# Binder mutations at the interface with a CS1 type fimbrial subunit

The target was the CS1 type fimbrial major subunit from Pseudomonas.

Target sequence: MFRKLAFTLSSVAVLMNSSLAMAATEEAITIQLKANVPGPTFHVRPPASEDWTTVQEIRWDAQRKQLIDWSKNLEVLSTTAGINAKLVSEPELISGSNKIKLDVFVHGTKVKTTSDEVVNAADALAGRQVAFEIKPVPLAGSGRHPEGNYTGTVALIFEPAAVSNP

Starting binder sequence: DDDEDDEEFKKRVEEAIKELEKEFEEASKGQPEELRKQMKKTLEALKKYLREKAEENPTPIQFIVLLFRRPQQ

The predicted pose of the binder on its target:
């Protein structure tokens, strides 16, 4: 249930990034904080066929001269309410002083640092896959992002939407 | 509600924070300095959220943290 991967690996080959070989360190970290909440079933997780525990890549399309959107699905379920999402902070990829801003969408809704419902109660109750997209924001005008190795984190928090109780 | 439940929840939140710190530490090994700085900022924001949440009714929470890079060329 918890995804906890931190490995130290060594390889017989000369490593492109020796840090990668030593640590095997490119993991998506998914942590579920459980509380004693009677009753509801709730999850937001990668599809079982996917491995998000490695560093994810935003790829470059050389012909279009633009970055390619990262697009996946999330498995979602909530039996009591819709699902809210928020960003932990505004996500960006950074190379030195250069930044690539990222827009994040869940089920077609742009996720912000404030909590908003992204999956309504009916869809959440059905237990379905919804779109999960991370889109690089182009520079204004005709600009290209400068060359470089960019890195960053995208961190989201999901929780059931507020439920009106009698 | 019950003081014992509130204290138990806060204890589990602090235990979750320790596990989160351990996982971030392991995942940051060998990463570039810029990514490690971003991971540290993310971790502090998550810890703050968890501690603020400890003041509310317990609810399920799911974090998803992805590490991204854009390789050269």
């Amino acid at each position: 249930m918890f995804r906890k991967l931190a490995f130290t690996l060594s390889s017989v080959a000369v490593l492109m990034n020796s840090s990668l070989a030593m640590a095997a360190t490119e993991e998506a970290i998914t942590i579920q904080l459980k509380a004693n909440v009677p009753g509801p079933t709730f999850h937001v997780r990668p599809p079982a066929s996917e491995d998000w525990t490695t560093v994810q890549e935003i790829r470059w399309d050389a012909q279009r001269k633009q970055l390619i959107d990262w697009s996946k699905n999330l498995e979602v379920l909530s039996t009591t309410a819709g699902i809210n999402a928020k960003l932990v902070s505004e996500p960006e990829l950074i190379s030195g002083s250069n930044k690539i801003k990222l827009d994040v969408f869940v089920h077609g809704t742009k996720v912000k640092t404030t909590s908003d419902e992204v999956v309504n109660a009916a869809d959440a109750l059905a237990g379905r896959q919804v779109a999960f997209e991370i889109k690089p924001v182009p520079l204004a005008g005709s600009g290209r992002h400068p060359e470089g190795n960019y890195t960053g984190t995208v961190a989201l928090i999901f929780e059931p939407a507020a439920v009106s109780n009698p | 509600d019950d003081d014992e439940d509130d204290e138990e929840f806060k204890k589990r939140v602090e235990e979750a924070i320790k596990e989160l710190e351990k996982e971030f530490e392991e995942a940051s090994k060998g990463q570039p300095e810029e990514l490690r700085k971003q991971m540290k900022k993310t971790l502090e924001a998550l810890k703050k959220y968890l501690r603020e949440k400890a003041e509310e009714n317990p609810t399920p929470i799911q974090f998803i943290v992805l590490l991204f890079r854009r390789p050269q060329q």

All structures and binding outcomes were computed, and none was tested by experiment.

## The binder's strand, helices and connecting loop

For the mutant with I to H at position 64 of the binder, predicted affinity declined. In the binder's strand, both residues lay against target W52 and F158, and histidine added a hydrogen bond to the backbone of target V44. This aromatic site probably suited a nonpolar side chain better, and I64 was retained.

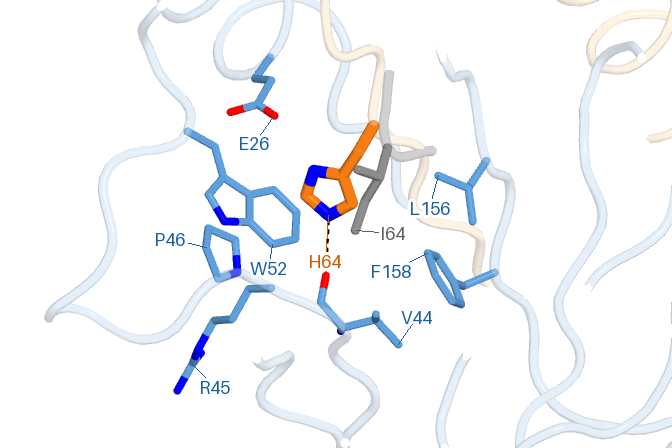
I to H at position 64, with the old side chain in gray, the new one in orange and target residues, including V44, W52 and F158, in blue. Dashes in these pictures mark polar contacts in a single prediction; a bond that most other predictions lack is treated as absent in the text.

Introducing E to L at position 23 left predicted binding steady. This first-helix residue exchanged target I29 for target V12 and V14 as the binder shifted, perhaps an even trade. The parent sequence, meaning the best design so far, stayed the same.

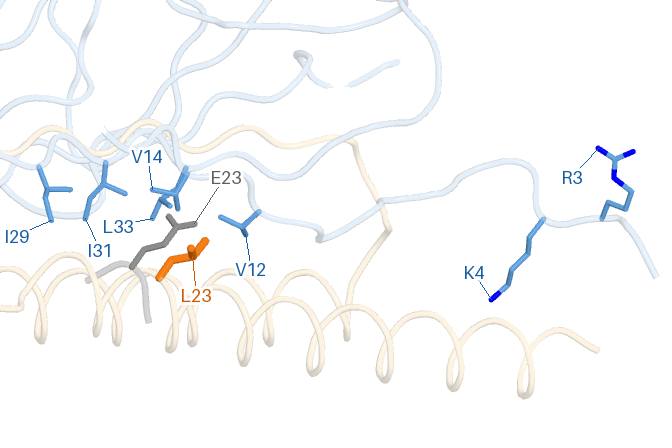
E to L at position 23, with target V12, V14 and I29.

Modelled engagement was essentially unchanged with K to M at position 53 and R to N at position 70. The second helix lost its salt bridge to target E159. In the strand, N70 gave up target L67 but kept target Y150 and hydrogen-bonded to the backbone of target G148. Neither mutation was carried forward.

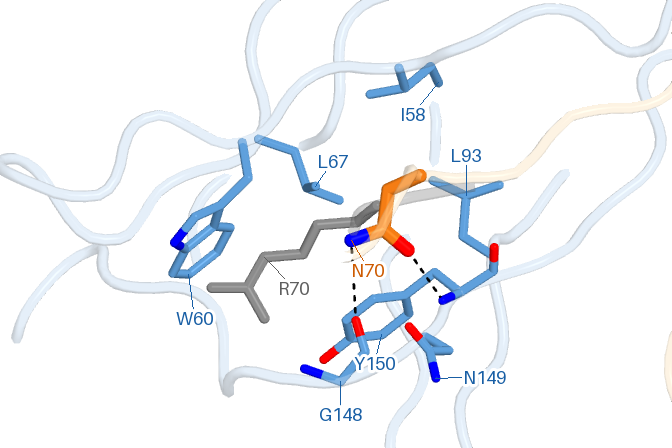
R to N at position 70, with target L67, G148 and Y150.

For G to D at position 30, computed affinity held steady. The loop glycine had no lasting target contact and aspartate only grazed target S18, consistent with a peripheral site. The parent sequence was kept.

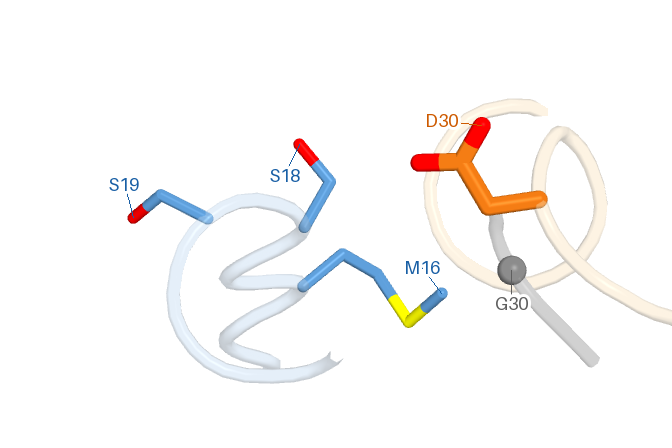
G to D at position 30, with target M16, S18 and S19.

## The second helix and the strand

Introducing A to G at position 45 gave tighter predicted binding, and this mutant became the parent sequence. Both residues, in the second helix, only brushed target V88. The binder shifted, but the contacts did not explain the gain.

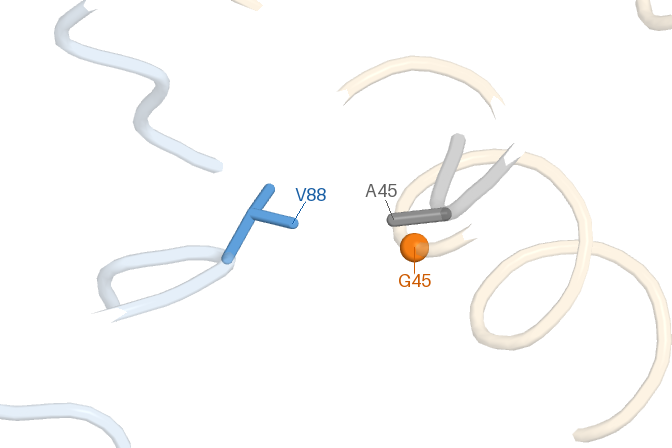
A to G at position 45, with target V88.

Predicted engagement strengthened with F to I at position 63 and R to A at position 70, and both strand mutations were carried forward. F63 had rested on target V12 and I157, whereas I63 made only light contacts. A70 kept target L67 and the backbone bond to target Y150, but traded side-chain packing against Y150 for target I58. Nearby, binder Q72 gained target W60 and H145. This mutant alone could not divide the credit.

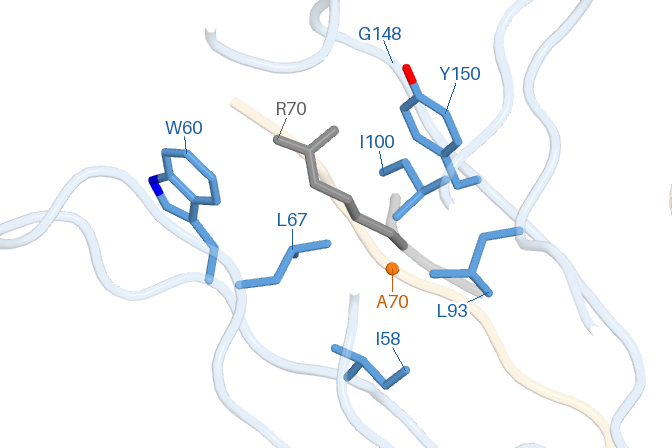
R to A at position 70, with target I58, W60, L67 and Y150.

For E to K at position 34, predicted affinity fell. Lysine preserved the second helix's contacts with target I94 and G96, but binder Q38 lost a hydrogen bond to target T151, and binder V65 left target A155. The charge reversal may have acted by repositioning the binder, and it was discarded.

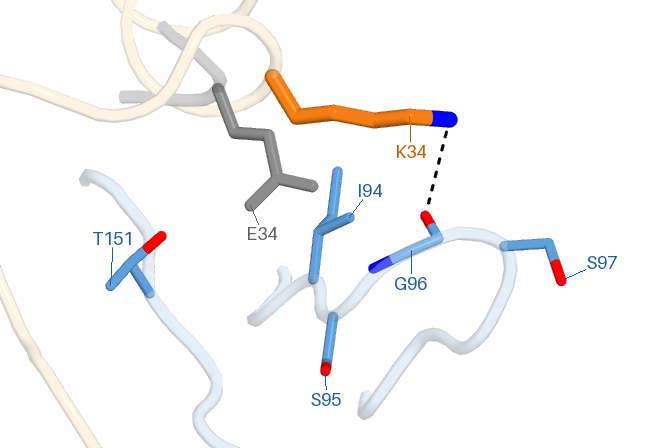
E to K at position 34, with target I94, G96 and T151.

## The loop before the strand and the central interface

Introducing P to Y at position 58 loosened predicted binding. The loop proline had sat against target A35, while tyrosine found no stable partner. Losing that contact, or proline's rigidity, may have been responsible, and P58 was retained.

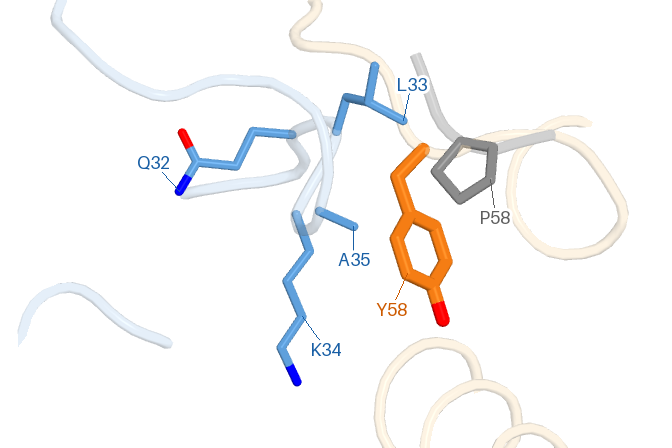
P to Y at position 58, with target K34 and A35.

Modelled engagement waned with T to K at position 59 and V to F at position 65. In the loop, K59 turned a glancing contact with target E159 into a salt bridge. In the strand, F65 reached target T153 as well as valine's partner, A155. These added contacts did not account for the decline, and the pair was dropped.

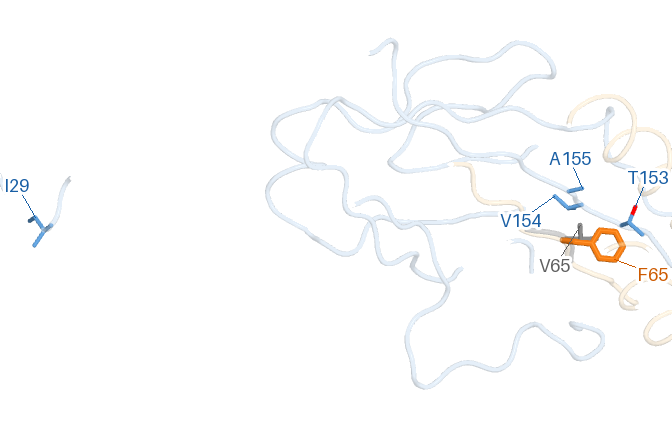
V to F at position 65, with target T153 and A155.

For I to L at position 64, predicted affinity was about the same. Leucine lost target W52 but kept target F158 and the backbone bond to target L156. Set beside the histidine mutant, this suggested that aliphatic character mattered more than exact shape. The parent sequence kept I64.

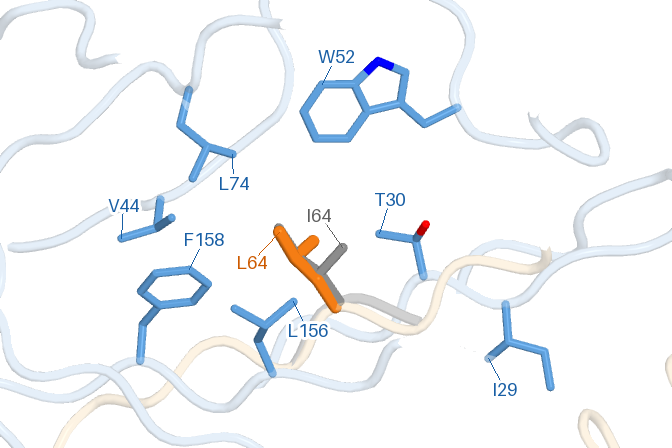
I to L at position 64, with target W52, L156 and F158.

Introducing I to H at position 63 gave looser computed binding. Histidine still skimmed target L156 and I157 but lost isoleucine's light contacts with target I29 and I31. A polar ring probably fitted these aliphatic neighbors poorly, and it was not adopted.

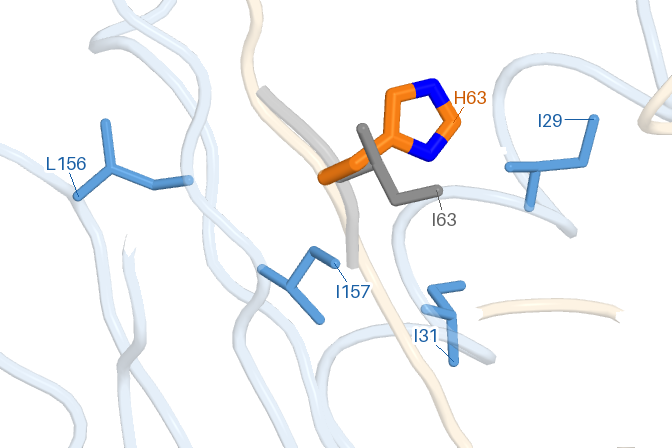
I to H at position 63, with target I29, I31, L156 and I157.

Predicted engagement fell sharply with L to A at position 46 and V to L at position 65. In the second helix, L46 had covered target V88 and I157, whereas alanine scarcely reached V88. L65 kept target A155 and added T153. Lost hydrophobic packing, crowding at position 65, or both could have been responsible. Neither mutation was kept.

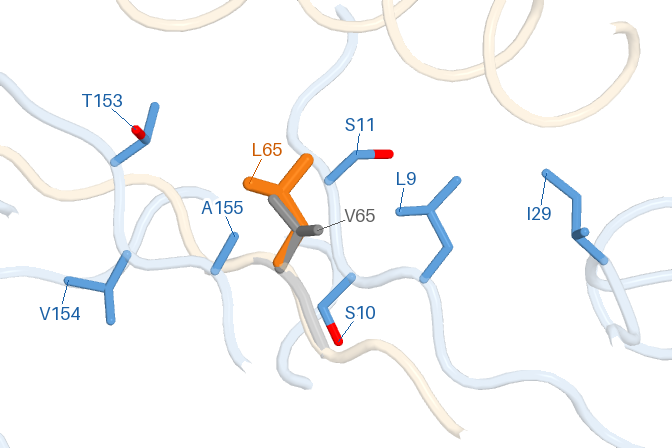
V to L at position 65, with target I29, T153 and A155.

For Q to V at position 62 with V to Q at position 65, predicted affinity declined. V62 retained target V44 and F158 and added F42, while Q65 stayed on target A155 and hydrogen-bonded to target T153 and L15. The contacts offered no clear cause, although a larger residue at position 65 again accompanied a loss. The parent sequence stood.

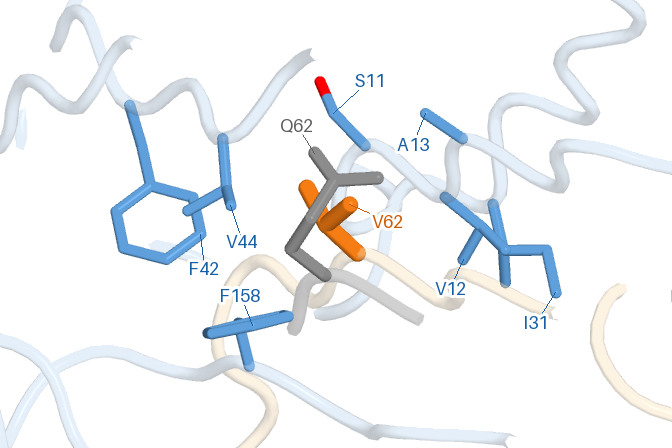
Q to V at position 62, with target F42, V44 and F158.

## Along the strand, its entry loop and the first helix

Introducing R to N at position 69 left modelled binding steady. Both strand residues lay against target V55 and made backbone hydrogen bonds with target Q56 and I58, contacts that apparently did not require arginine. The mutation was not carried forward.

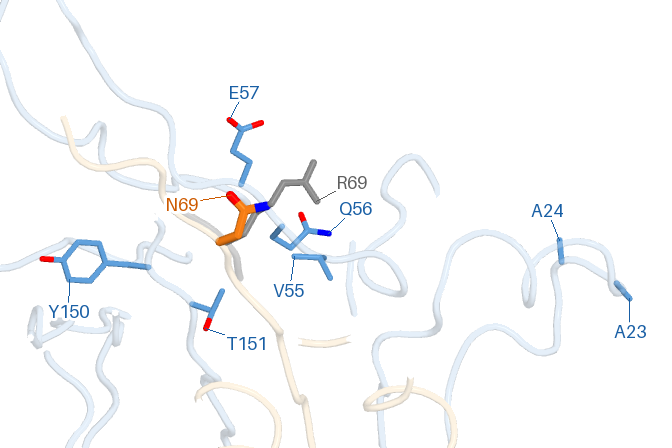
R to N at position 69, with target V55, Q56 and E57.

Computed engagement weakened with L to N at position 20. Leucine had linked the first helix to target I31, whereas asparagine held no consistent contact. The helix probably needed a hydrophobic residue here, and L20 was retained.

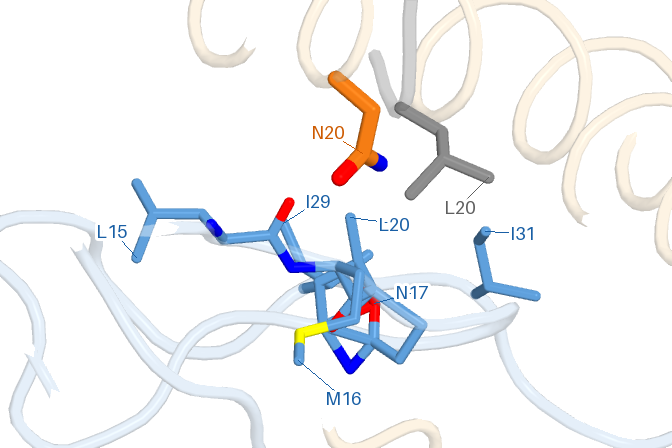
L to N at position 20, with target I29 and I31.

For P to D at position 60, predicted affinity improved, and the mutant became the parent sequence. Aspartate preserved the loop's packing against target K34, F42 and P160 and added a hydrogen bond to the backbone of target A35. That bond, which proline's side chain cannot form, plausibly contributed. Binder E19 also gained contact with target I31.

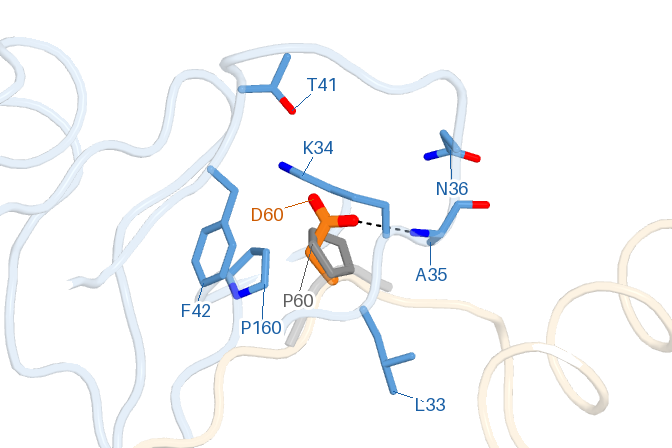
P to D at position 60, with target K34, A35, F42 and P160.

Introducing S to E at position 28 made little difference to predicted binding. Neither residue at this first-helix site held a target contact, which probably explained the tolerance. The parent sequence was unchanged.

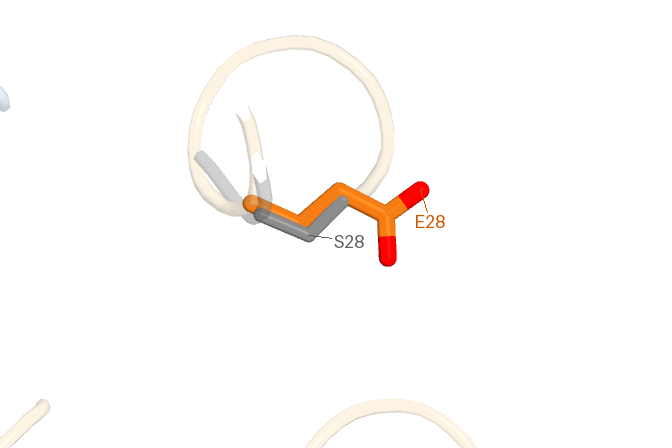
S to E at position 28, with no target residue near enough to be drawn.

Modelled engagement waned with I to A at position 63. The backbone bond to target I31 survived, but binder P58 lost target A35 and binder I64 lost target V44. Isoleucine's bulk may have helped seat the strand, and alanine was rejected.

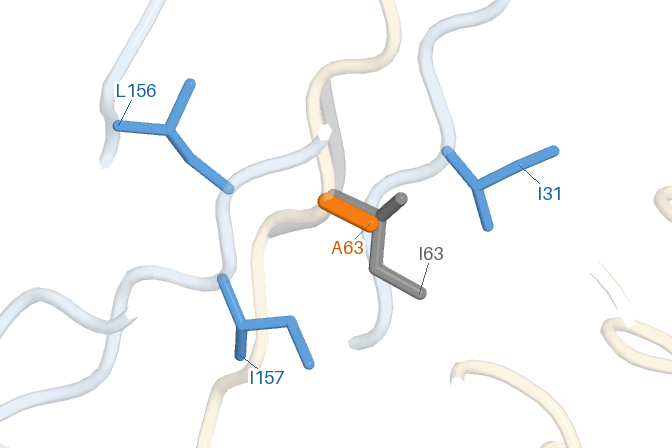
I to A at position 63, with target I31, L156 and I157.

For I to F at position 63, a return to the starting residue, predicted affinity declined. Phenylalanine pressed against target I157 but lost the backbone bond to target I31, and binder E19, P58 and D60 each lost a contact. The ring may have been too bulky for good strand pairing. I63 was retained, and this result suggested that it had contributed to the earlier paired gain.

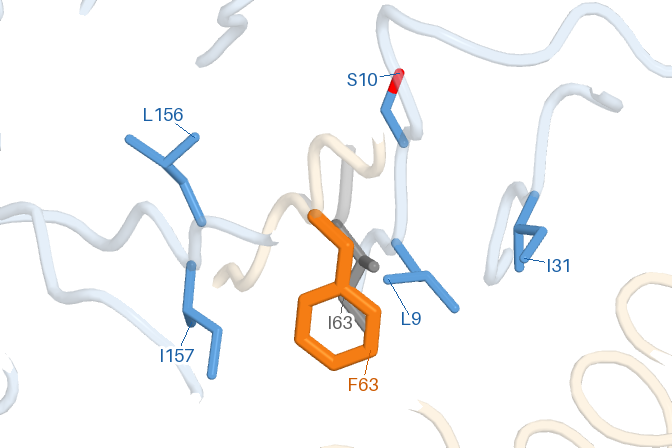
I to F at position 63, with target I31, L156 and I157.

## The whole interface

The best design combined A to G at position 45, P to D at position 60, F to I at position 63 and R to A at position 70. It was predicted to bind far better than the starting binder, and its interface was modelled with confidence.

Final binder sequence: DDDEDDEEFKKRVEEAIKELEKEFEEASKGQPEELRKQMKKTLEGLKKYLREKAEENPTDIQIIVLLFRAPQQ

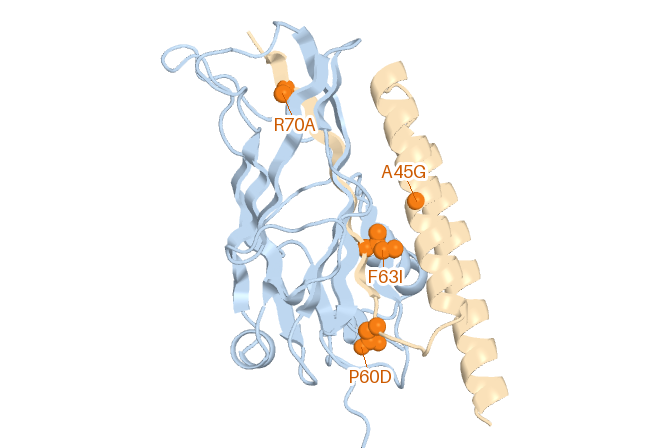
The final complex, with the target in pale blue, the binder in pale orange and side chains that differ from the start as orange spheres.

The predictions favored a binder strand spanning positions 61 to 72, hydrogen-bonded through its backbone to target strands on both sides. Binder I64 met target V44 and F158, while binder L66 and F68, neither of them varied, lay among target W52, W70, F132 and I134. Position 64 accepted isoleucine or leucine, and position 63 preferred isoleucine. Position 69 tolerated asparagine, and alanine served at position 70, although its own effect was never isolated.

Around the strand, the models favored binder L20 against target I31, and binder P58 and a hydrogen-bonding D60 beside target A35. The preferred second helix kept E34, carried G45 for reasons that remained unclear, and laid a hydrophobic L46 over target V88 and I157.

The predictions argued against histidine at position 63 or 64, alanine or phenylalanine at 63, asparagine at 20, lysine at 34 and tyrosine at 58. They also disfavored shortening L46 or enlarging V65, though those changes were seen only in double mutants.